# Designing a nanobody against a DUF4259 protein

A methionine on a helix, its flexible, nonpolar side chain within a binder's reach, marks this site on a DUF4259 domain-containing protein from Embleya. The binder is a nanobody, numbered sequentially along its chain rather than by an antibody scheme. Every structure and binding outcome here is computed, not measured.

Target: MGSWGVGPFDNDMATDFVRDLDNSPGSERIVMIERALEASADPSEGFLDHDEAAVAVAAAAIIAASLPGGTPFQVAFEPGSLTGEGLESIPTTVPQLAARALERVIAEDSELDTLWAETNEHEAWRTSVRMLRDSLTEAANEGA

Starting nanobody: EVQLVESGGGLVQAGGSLRLSCVASGITFNDGFKAWYRQPPGNERDWVATILGKSAGSADSVKGRFTVSRDNAKNTLYLQMNSLEPEDTATYYCWDQVVGIWGQGTLVTVSS

The two are predicted to dock like this:
């Protein structure tokens, strides 16, 4: 519901999250991102809700774009862009957290993965998430 | 005005090769998500291959036969298609995550 593509920002949950970040002081943005990633990465519940998964993918994409040499991502709507305020220095633990969050997004108990499996875009979507996870894992290893 | 223009399609015999190009204008390509899709006649659009930075992935149906690459200096995305099969007949479209638009497509017809 509310998804029009396989990209990290091609859904309502992701665009709402970006809007919330844009409306927040830069000093709060990294904490908001960390909480979104933790909601997905935390194994305390055996089920990952599709809303939390979608937000986690958006948060991970923002981190990937904010790292040195990172690539910008287009948000489907044109909110105020995340030009880097509050994200100039990403804590060294965050890329690994983001990669773990994305592992849960494509895991067996992910509602979002199950919903995509009902479409002809599942392979494309899973590949995009995996590629993003791998780039974050590489960044985490380089920072270590 | 931002545009993506696909080219390089045509008629080819099974087992042959083609290289498709997608040239962007009005923007500068970056290392973000870019993809090729295809639409077989009378069917839905199918994902073919995606590139992110230096990494690439492809659909199982074309794995090992198609390779996506990008040349940012030329603002061009490429799809190298080898060992073509009649089932590869389709209009091929490029897509760039930053611009969020599709080109007009380039037709590939693979004859037996």
């Amino acid at each position: 519901m509310g998804s029009w593509g396989v990209g990290p920002f091609d859904n309502d949950m992701a665009t709402d999250f970006v809007r919330d970040l844009d409306n927040s002081p830069g000093s709060e943005r990294i904490v908001m991102i960390e909480r979104a990633l933790e909601a997905s990465a935390d194994p305390s519940e055996g089920f990952l809700d599709h809303d939390e998964a979608a937000v986690a993918v958006a948060a991970a994409a923002i981190i990937a774009a904010s790292l040195p040499g990172g690539t910008p991502f287009q948000v489907a709507f044109e909110p105020g862009s995340l030009t880097g305020e509050g994200l100039e220095s990403i804590p060294t633990t965050v890329p690994q957290l983001a990669a773990r969050a994305l592992e849960r997004v494509i895991a067996e108990d992910s509602e979002l993965d199950t919903l995509w499996a009902e479409t002809n875009e599942h392979e494309a979507w899973r590949t995009s998430v995996r590629m993003l996870r791998d780039s974050l894992t590489e960044a985490a290893n380089e920072g270590a | 005005e931002v545009q993506l223009v696909e080219s390089g399609g045509g008629l080819v015999q099974a087992g042959g090769s083609l290289r498709l190009s997608c040239v962007a204008s009005g923007i500068t390509f970056n290392d973000g998500f870019k993809a090729w899709y295809r639409q077989p006649p009378g069917n839905e659009r199918d994902w073919v291959a995606t590139i992110l930075g230096k990494s690439a992935g492809s659909a199982d149906s074309v794995k090992g036969r198609f390779t996506v690459s990008r040349d940012n200096a030329k603002n061009t995305l490429y799809l190298q298609m080898n060992s073509l099969e009649p089932e590869d007949t389709a209009t091929y479209y490029c897509w760039d995550q930053v611009v969020g638009i599709w080109g007009q497509g380039t037709l590939v017809t693979v004859s037996s």

Initially, the binder's CDR2 loop rests on the target's Met131, CDR1 and CDR3 meet the target's Phe73, and the framework lies along target residues from Asn120 to Thr127. Each candidate is made from the best design so far and compared with it.

## Candidate 1

Q: The binder's Thr50 and Leu52 touch the target's Met131, while its Val98 grazes the target's Gln74. What do T50L, L52F and V98I do?

A: Predicted affinity rises, and all three mutations carry forward. On the target, Leu50 covers Thr127, Ser128 and Met131; Phe52 reaches Phe73, Met131 and Leu132; and Ile98 meets Gln74. The binder's Tyr37 and Arg45 gain hydrogen bonds to the target's Glu121 and Asn120, respectively. Fuller nonpolar packing probably helps, though no single mutation can yet be credited.

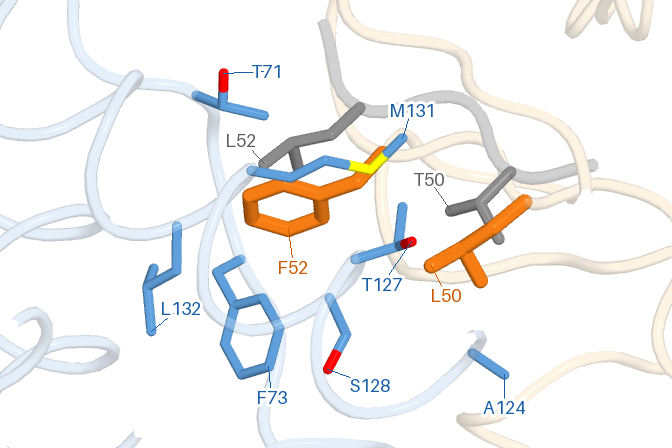
L52F and T50L near Phe73, Met131 and Leu132, with old side chains gray, new ones orange and target residues blue. In every panel, a dashed line is a polar contact in that particular model; the text goes by what most predictions agree on, which may be fewer bonds.

## Candidate 2

Q: The binder's Asn30 now lacks a steady partner, Ala56 brushes the target's Met131, and Gln97 skims the target's Phe9, Asp10 and Phe73. How do N30Y, A56P and Q97R fare?

A: Predicted binding is far weaker, and the mutations are dropped. No reliable pose emerges, so contacts cannot identify the cause.

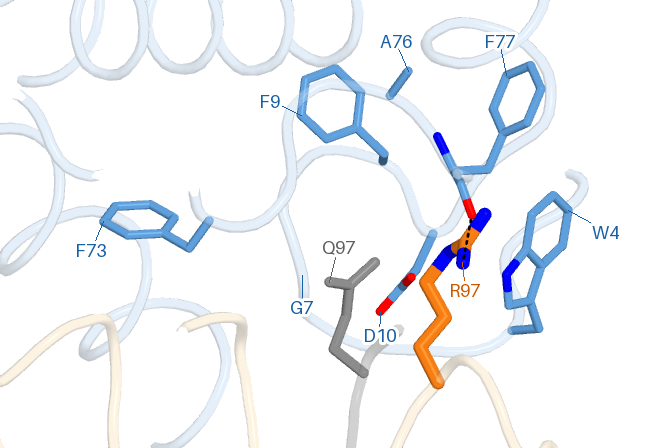
Q97R near the target's Phe9, Asp10 and Phe73.

## Candidate 3

Q: Ser55 in CDR2 lies against the target's Met131. What follows from S55L?

A: Predicted affinity falls, so serine stays. Leucine touches the same methionine and finds no new partner. It may give up a useful polar group for little extra packing.

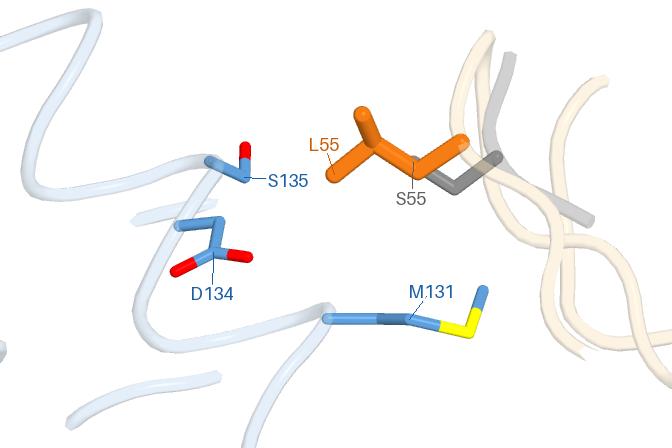
S55L beside the target's Met131, Asp134 and Ser135.

## Candidate 4

Q: The binder's Phe52 spans the target's Phe73, Met131 and Leu132. What does F52I do?

A: Predicted binding is weaker, and phenylalanine remains. Ile52 reaches only Met131. The binder's Phe33, Leu50 and Ser55 also lose contacts, although Phe33 picks up the target's Val6. A short, branched chain apparently cannot fill the ring's space.

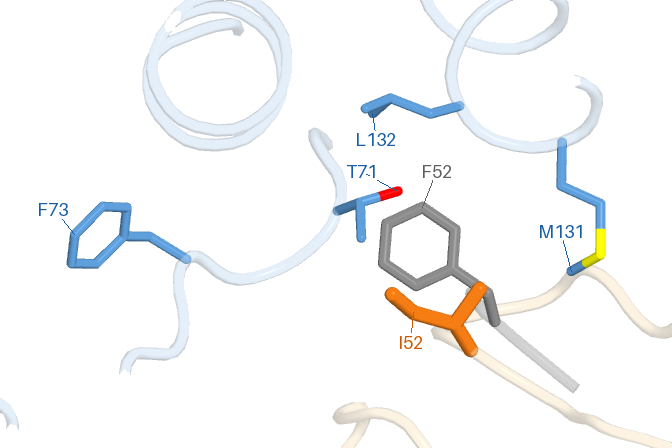
F52I with the target's Phe73, Met131 and Leu132.

## Candidate 5

Q: The binder's Leu50 and Ser55 both touch the target's Met131, and Trp95 in CDR3 grazes the target's Asp10. What happens with L50W, S55M and W95R?

A: Predicted affinity falls sharply, and none is kept. The model cannot place the binder with confidence. Tryptophan might crowd the helix, but the three effects cannot be separated.

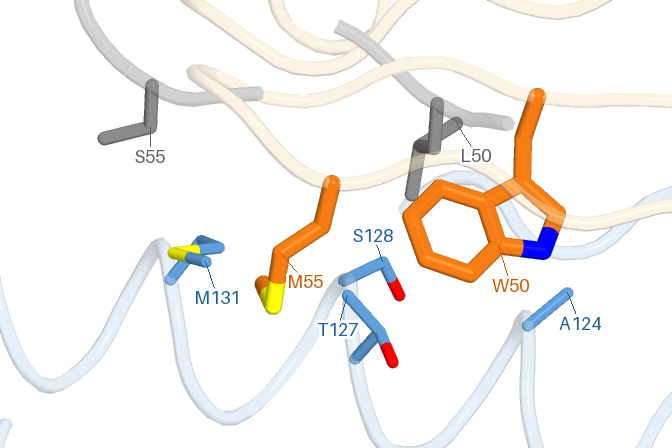
L50W and S55M near the target's Thr127, Ser128 and Met131.

## Candidate 6

Q: The binder's Asp31 and Ala59 lightly touch the target's Thr71 and Glu123, respectively, while Lys54 has no steady contact. What comes of D31I, K54R and A59L?

A: The candidate is discarded, with much weaker predicted binding. Its pose is uncertain, and the sparse original contacts do not explain the loss.

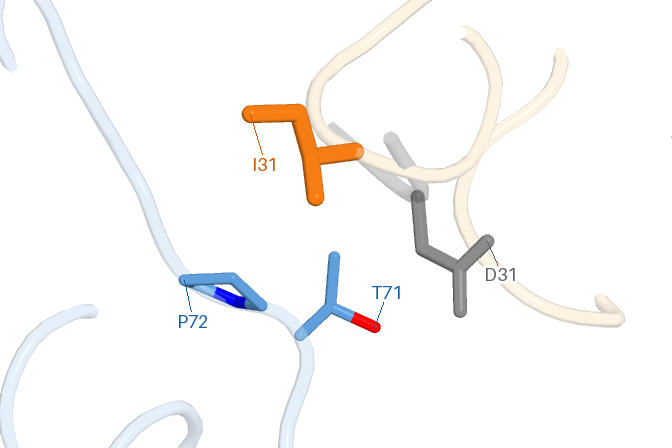
D31I beside the target's Thr71 and Pro72.

## Candidate 7

Q: The binder's Ser55 still rests on the target's Met131. How does S55Y fare?

A: Predicted binding is stronger, and this becomes the best design so far. Tyr55 lies along the target's Met131, Asp134 and Ser135, hydrogen-bonding to the Asp134 backbone and to Glu138. A ring tipped with a hydroxyl seems to suit this passage from nonpolar to polar surface, offering reach and bonding that leucine lacks.

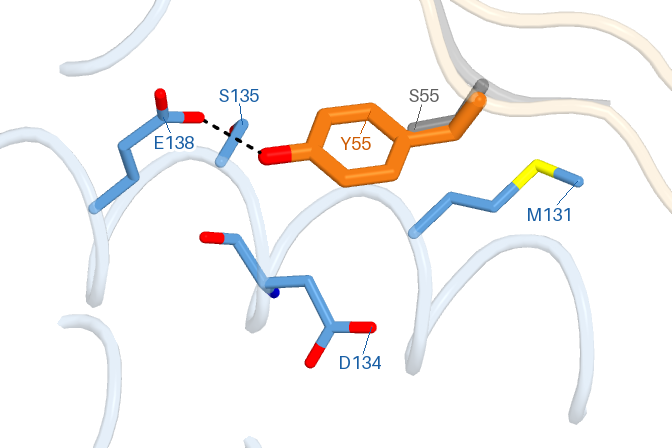
S55Y with the target's Met131, Asp134, Ser135 and Glu138.

## Candidate 8

Q: Ile98 in CDR3 now only skims the target's Phe73 and Ala76. What is the effect of I98D?

A: Predicted affinity rises, so Asp98 joins the best design so far. It sits against the target's Gln74 and hydrogen-bonds to that residue's backbone. The gain plausibly comes from turning a glancing contact into a steady one.

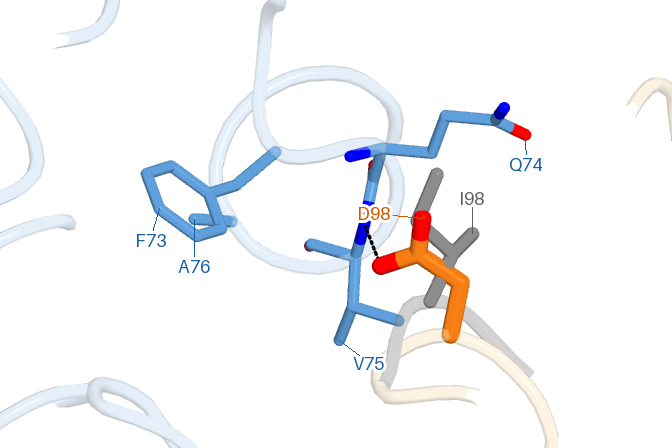
I98D near the target's Phe73, Gln74 and Ala76.

## Candidate 9

Q: The binder's Phe52 covers the target's Met131 and Leu132. What does F52R change?

A: Predicted affinity falls, and the mutation is set aside. Arg52 keeps Leu132 and hydrogen-bonds to the target's Ser135 but leaves Met131, while the binder's Gln97 loses the target's Phe73. The new bond probably cannot repay lost packing and a charge on a nonpolar patch.

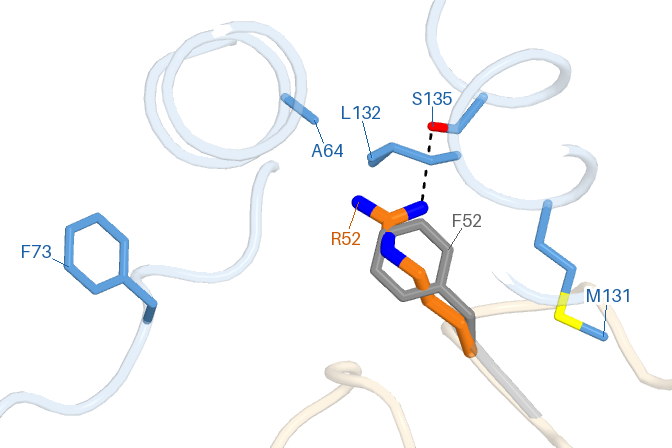
F52R among the target's Met131, Leu132 and Ser135.

## Candidate 10

Q: The binder's Leu50 lies across the target's Thr127, Ser128 and Met131. What happens with the reversion L50T?

A: Predicted binding is weaker, so leucine stays. Thr50 touches only Met131. This isolates one mutation from the first candidate and suggests that leucine's longer nonpolar chain contributes by covering more of the helix.

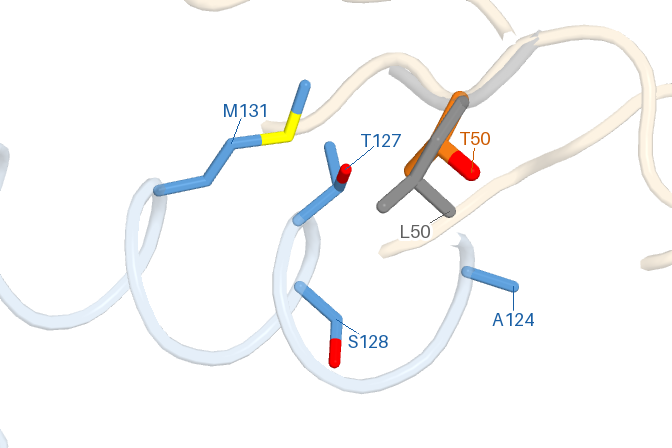
L50T against the target's Thr127, Ser128 and Met131.

## Candidate 11

Q: Lys54 in CDR2 now forms a salt bridge with the target's Glu138. What does the charge reversal K54E do?

A: Predicted affinity is about the same, and lysine is retained. Glu54 has no steady partner. The bridge seems to add little, perhaps because water competes for both charges.

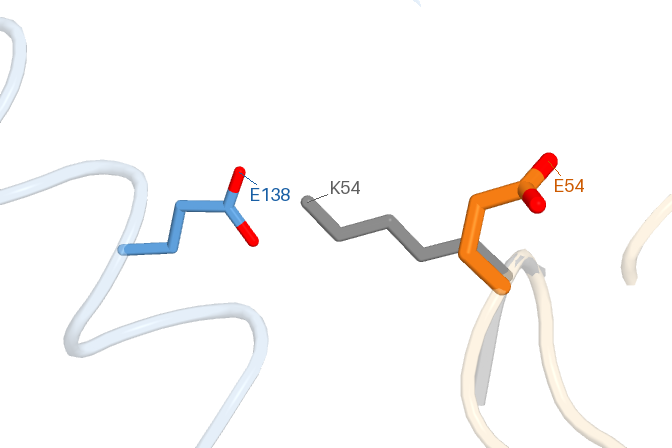
K54E near the target's Glu138.

## Candidate 12

Q: Phe33 in CDR1 sits among the target's Pro8, Phe73, Ser128 and Met131. How does F33K fare?

A: Predicted binding is weaker, and Phe33 stays. The nanobody adopts a different pose, with Lys33 meeting the target's Asp20 and Met32 and forming a salt bridge with its Glu28. The original, largely nonpolar pocket probably suits a charge poorly.

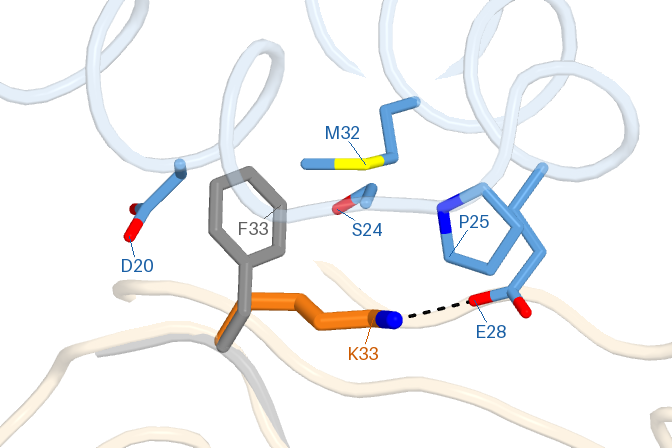
F33K near the target's Asp20, Glu28 and Met32, with the old binder laid onto the new pose.

## Candidate 13

Q: The binder's Phe52 rests on the target's Met131 and Leu132. What follows from F52Y?

A: Predicted binding is essentially unchanged, so phenylalanine remains. Tyrosine keeps the same partners. Given the isoleucine and arginine results, the aromatic ring appears to be what matters.

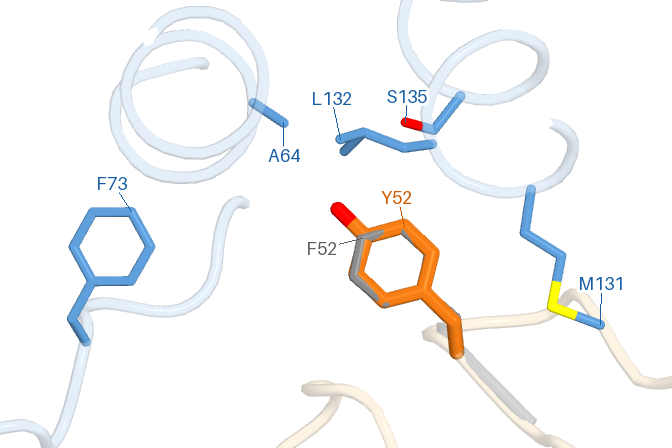
F52Y beside the target's Met131, Leu132 and Ser135.

## Candidate 14

Q: The binder's Phe33, Leu50 and Phe52 surround the target's Met131. What do F33P, L50T and F52Y do together?

A: Predicted affinity falls steeply, and the set is rejected. On the target, Pro33 keeps only Phe73 and Thr50 only Met131, while Tyr52 touches Thr71, Phe73 and Met131. The binder's Asn30 and Tyr37 lose packing, and Tyr55 loses its bond to the target's Asp134. Since L50T alone costs less and F52Y is neutral, proline probably adds to the loss, though it is not tested alone.

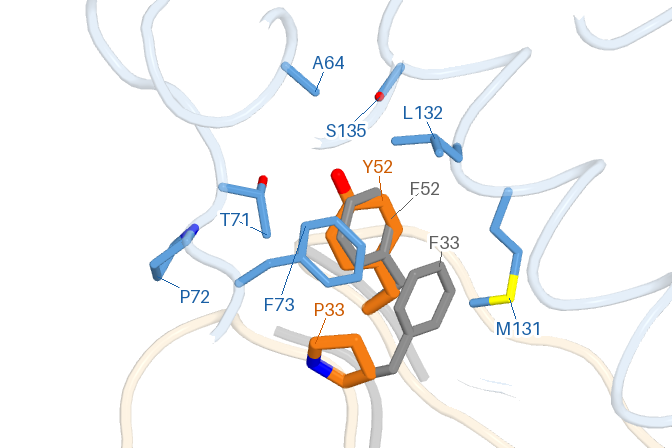
F52Y and F33P near the target's Thr71, Phe73 and Met131.

## Candidate 15

Q: The binder's Asp98 touches the target's Gln74 and bonds to its backbone. What is the effect of D98F?

A: Predicted affinity holds roughly level, and aspartate stays. Phe98 lies against the target's Phe73 and Gln74, while the binder's Gln97 loses Phe73. Packing can apparently replace the hydrogen bond, so steady contact may matter more here than charge.

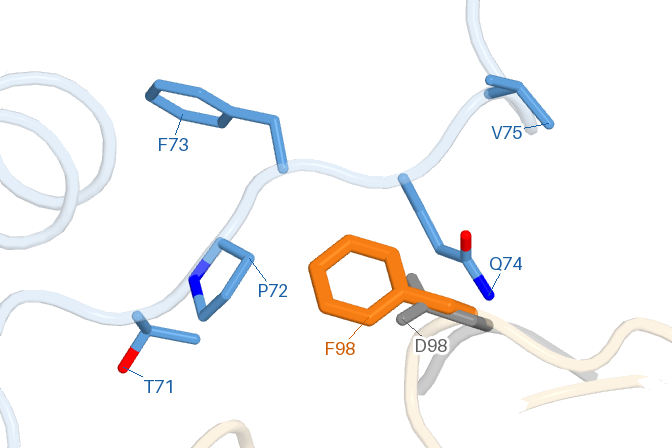
D98F with the target's Phe73 and Gln74.

## Candidate 16

Q: Asp31 in CDR1 only grazes the target's Thr71. What comes of D31Q?

A: Predicted binding is weaker, leaving Asp31 in place. Gln31 brushes the target's Pro72 and Gln74. The binder's Asn30 loses the target's Thr71, while Phe52 gains the target's Phe73. These small shifts do not clearly explain the result.

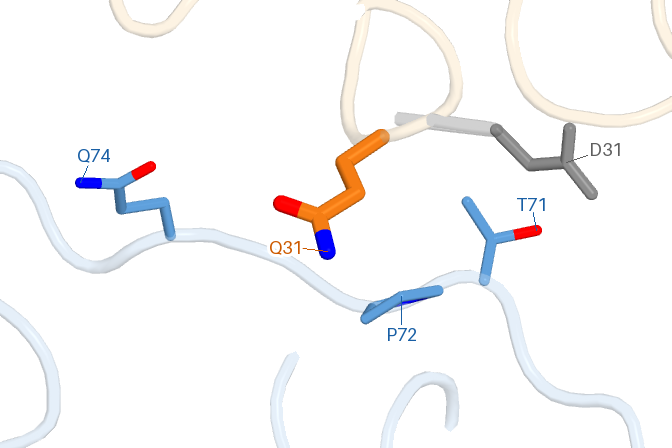
D31Q near the target's Thr71, Pro72 and Gln74.

## Candidate 17

Q: The binder's Asn30 touches the target's Thr71, Lys54 pairs with the target's Glu138, and Gly57 skims the target's Met131. How do N30Y, K54R and G57L fare?

A: Predicted affinity falls heavily, and none carries forward. No dependable pose is found. N30Y and K54R each appear in an earlier combination with a similar result, but neither is isolated, and replacing glycine could also strain CDR2.

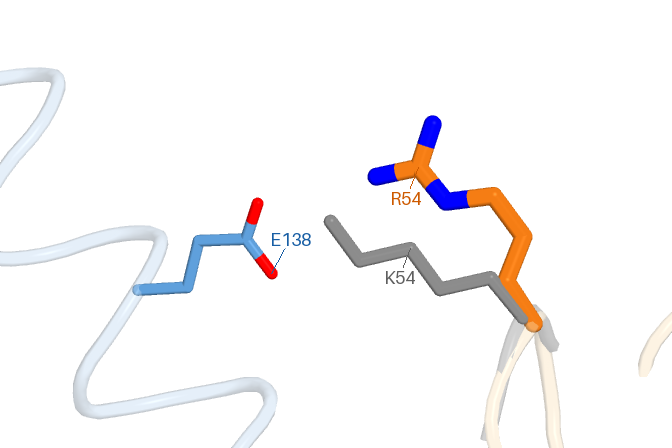
K54R near the target's Glu138, with the variant laid onto the earlier design's pose.

## Candidate 18

Q: The binder's Phe33 contacts the target's Pro8, Phe73, Ser128 and Met131. What does F33D do?

A: Predicted binding is far weaker, and phenylalanine is kept. The pose shifts: Asp33 hydrogen-bonds to the backbone of the target's Gly7 but sits against its like-charged Asp10. The binder's Leu50 leaves the target's Thr127 and Met131 for Val6. Losing the ring probably unsettles the interface, as with lysine, and repulsion may add to the cost.

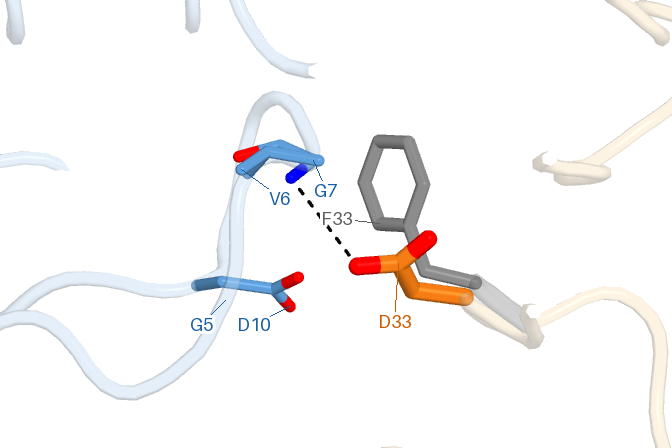
F33D near the target's Gly7 and Asp10, with the old binder laid onto the new pose.

## What this target wants

The best design overall is candidate 8, carrying T50L, L52F, S55Y and V98D. Its predicted binding is far stronger than the starting nanobody's, and its interface is modelled with confidence.

Final nanobody: EVQLVESGGGLVQAGGSLRLSCVASGITFNDGFKAWYRQPPGNERDWVALIFGKYAGSADSVKGRFTVSRDNAKNTLYLQMNSLEPEDTATYYCWDQDVGIWGQGTLVTVSS

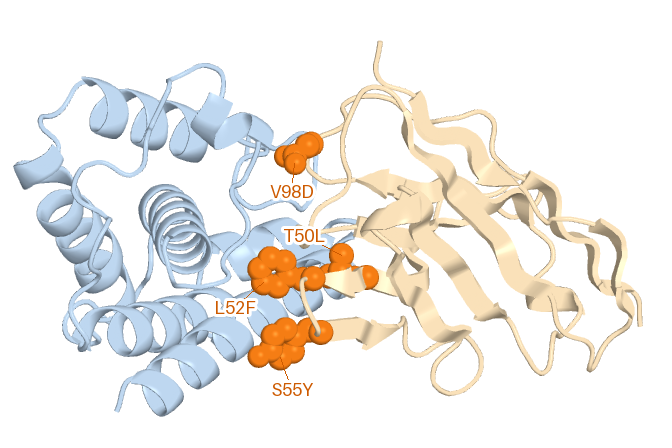
The final complex, with the target pale blue, the binder pale orange and side chains that differ from the start as orange spheres.

The predictions favor a nonpolar cluster around the target's Met131. On the binder, that means phenylalanine at 33, which also reaches the target's Pro8 and Phe73, leucine at 50 along the helix, and phenylalanine or tyrosine at 52 over the target's Leu132. Tyrosine at 55 extends the cluster to the target's polar Asp134 and Glu138.

At the edges, binder position 98 can meet the target's Gln74 with aspartate or phenylalanine, and the salt bridge from 54 appears dispensable. The framework's Tyr37, Glu44, Arg45, Trp47 and Asp60 meet the target between Asn120 and Thr127, though their importance is untested.

The predictions favor keeping Asp31, and avoiding charges at 33, isoleucine or arginine at 52, threonine at 50 and leucine at 55.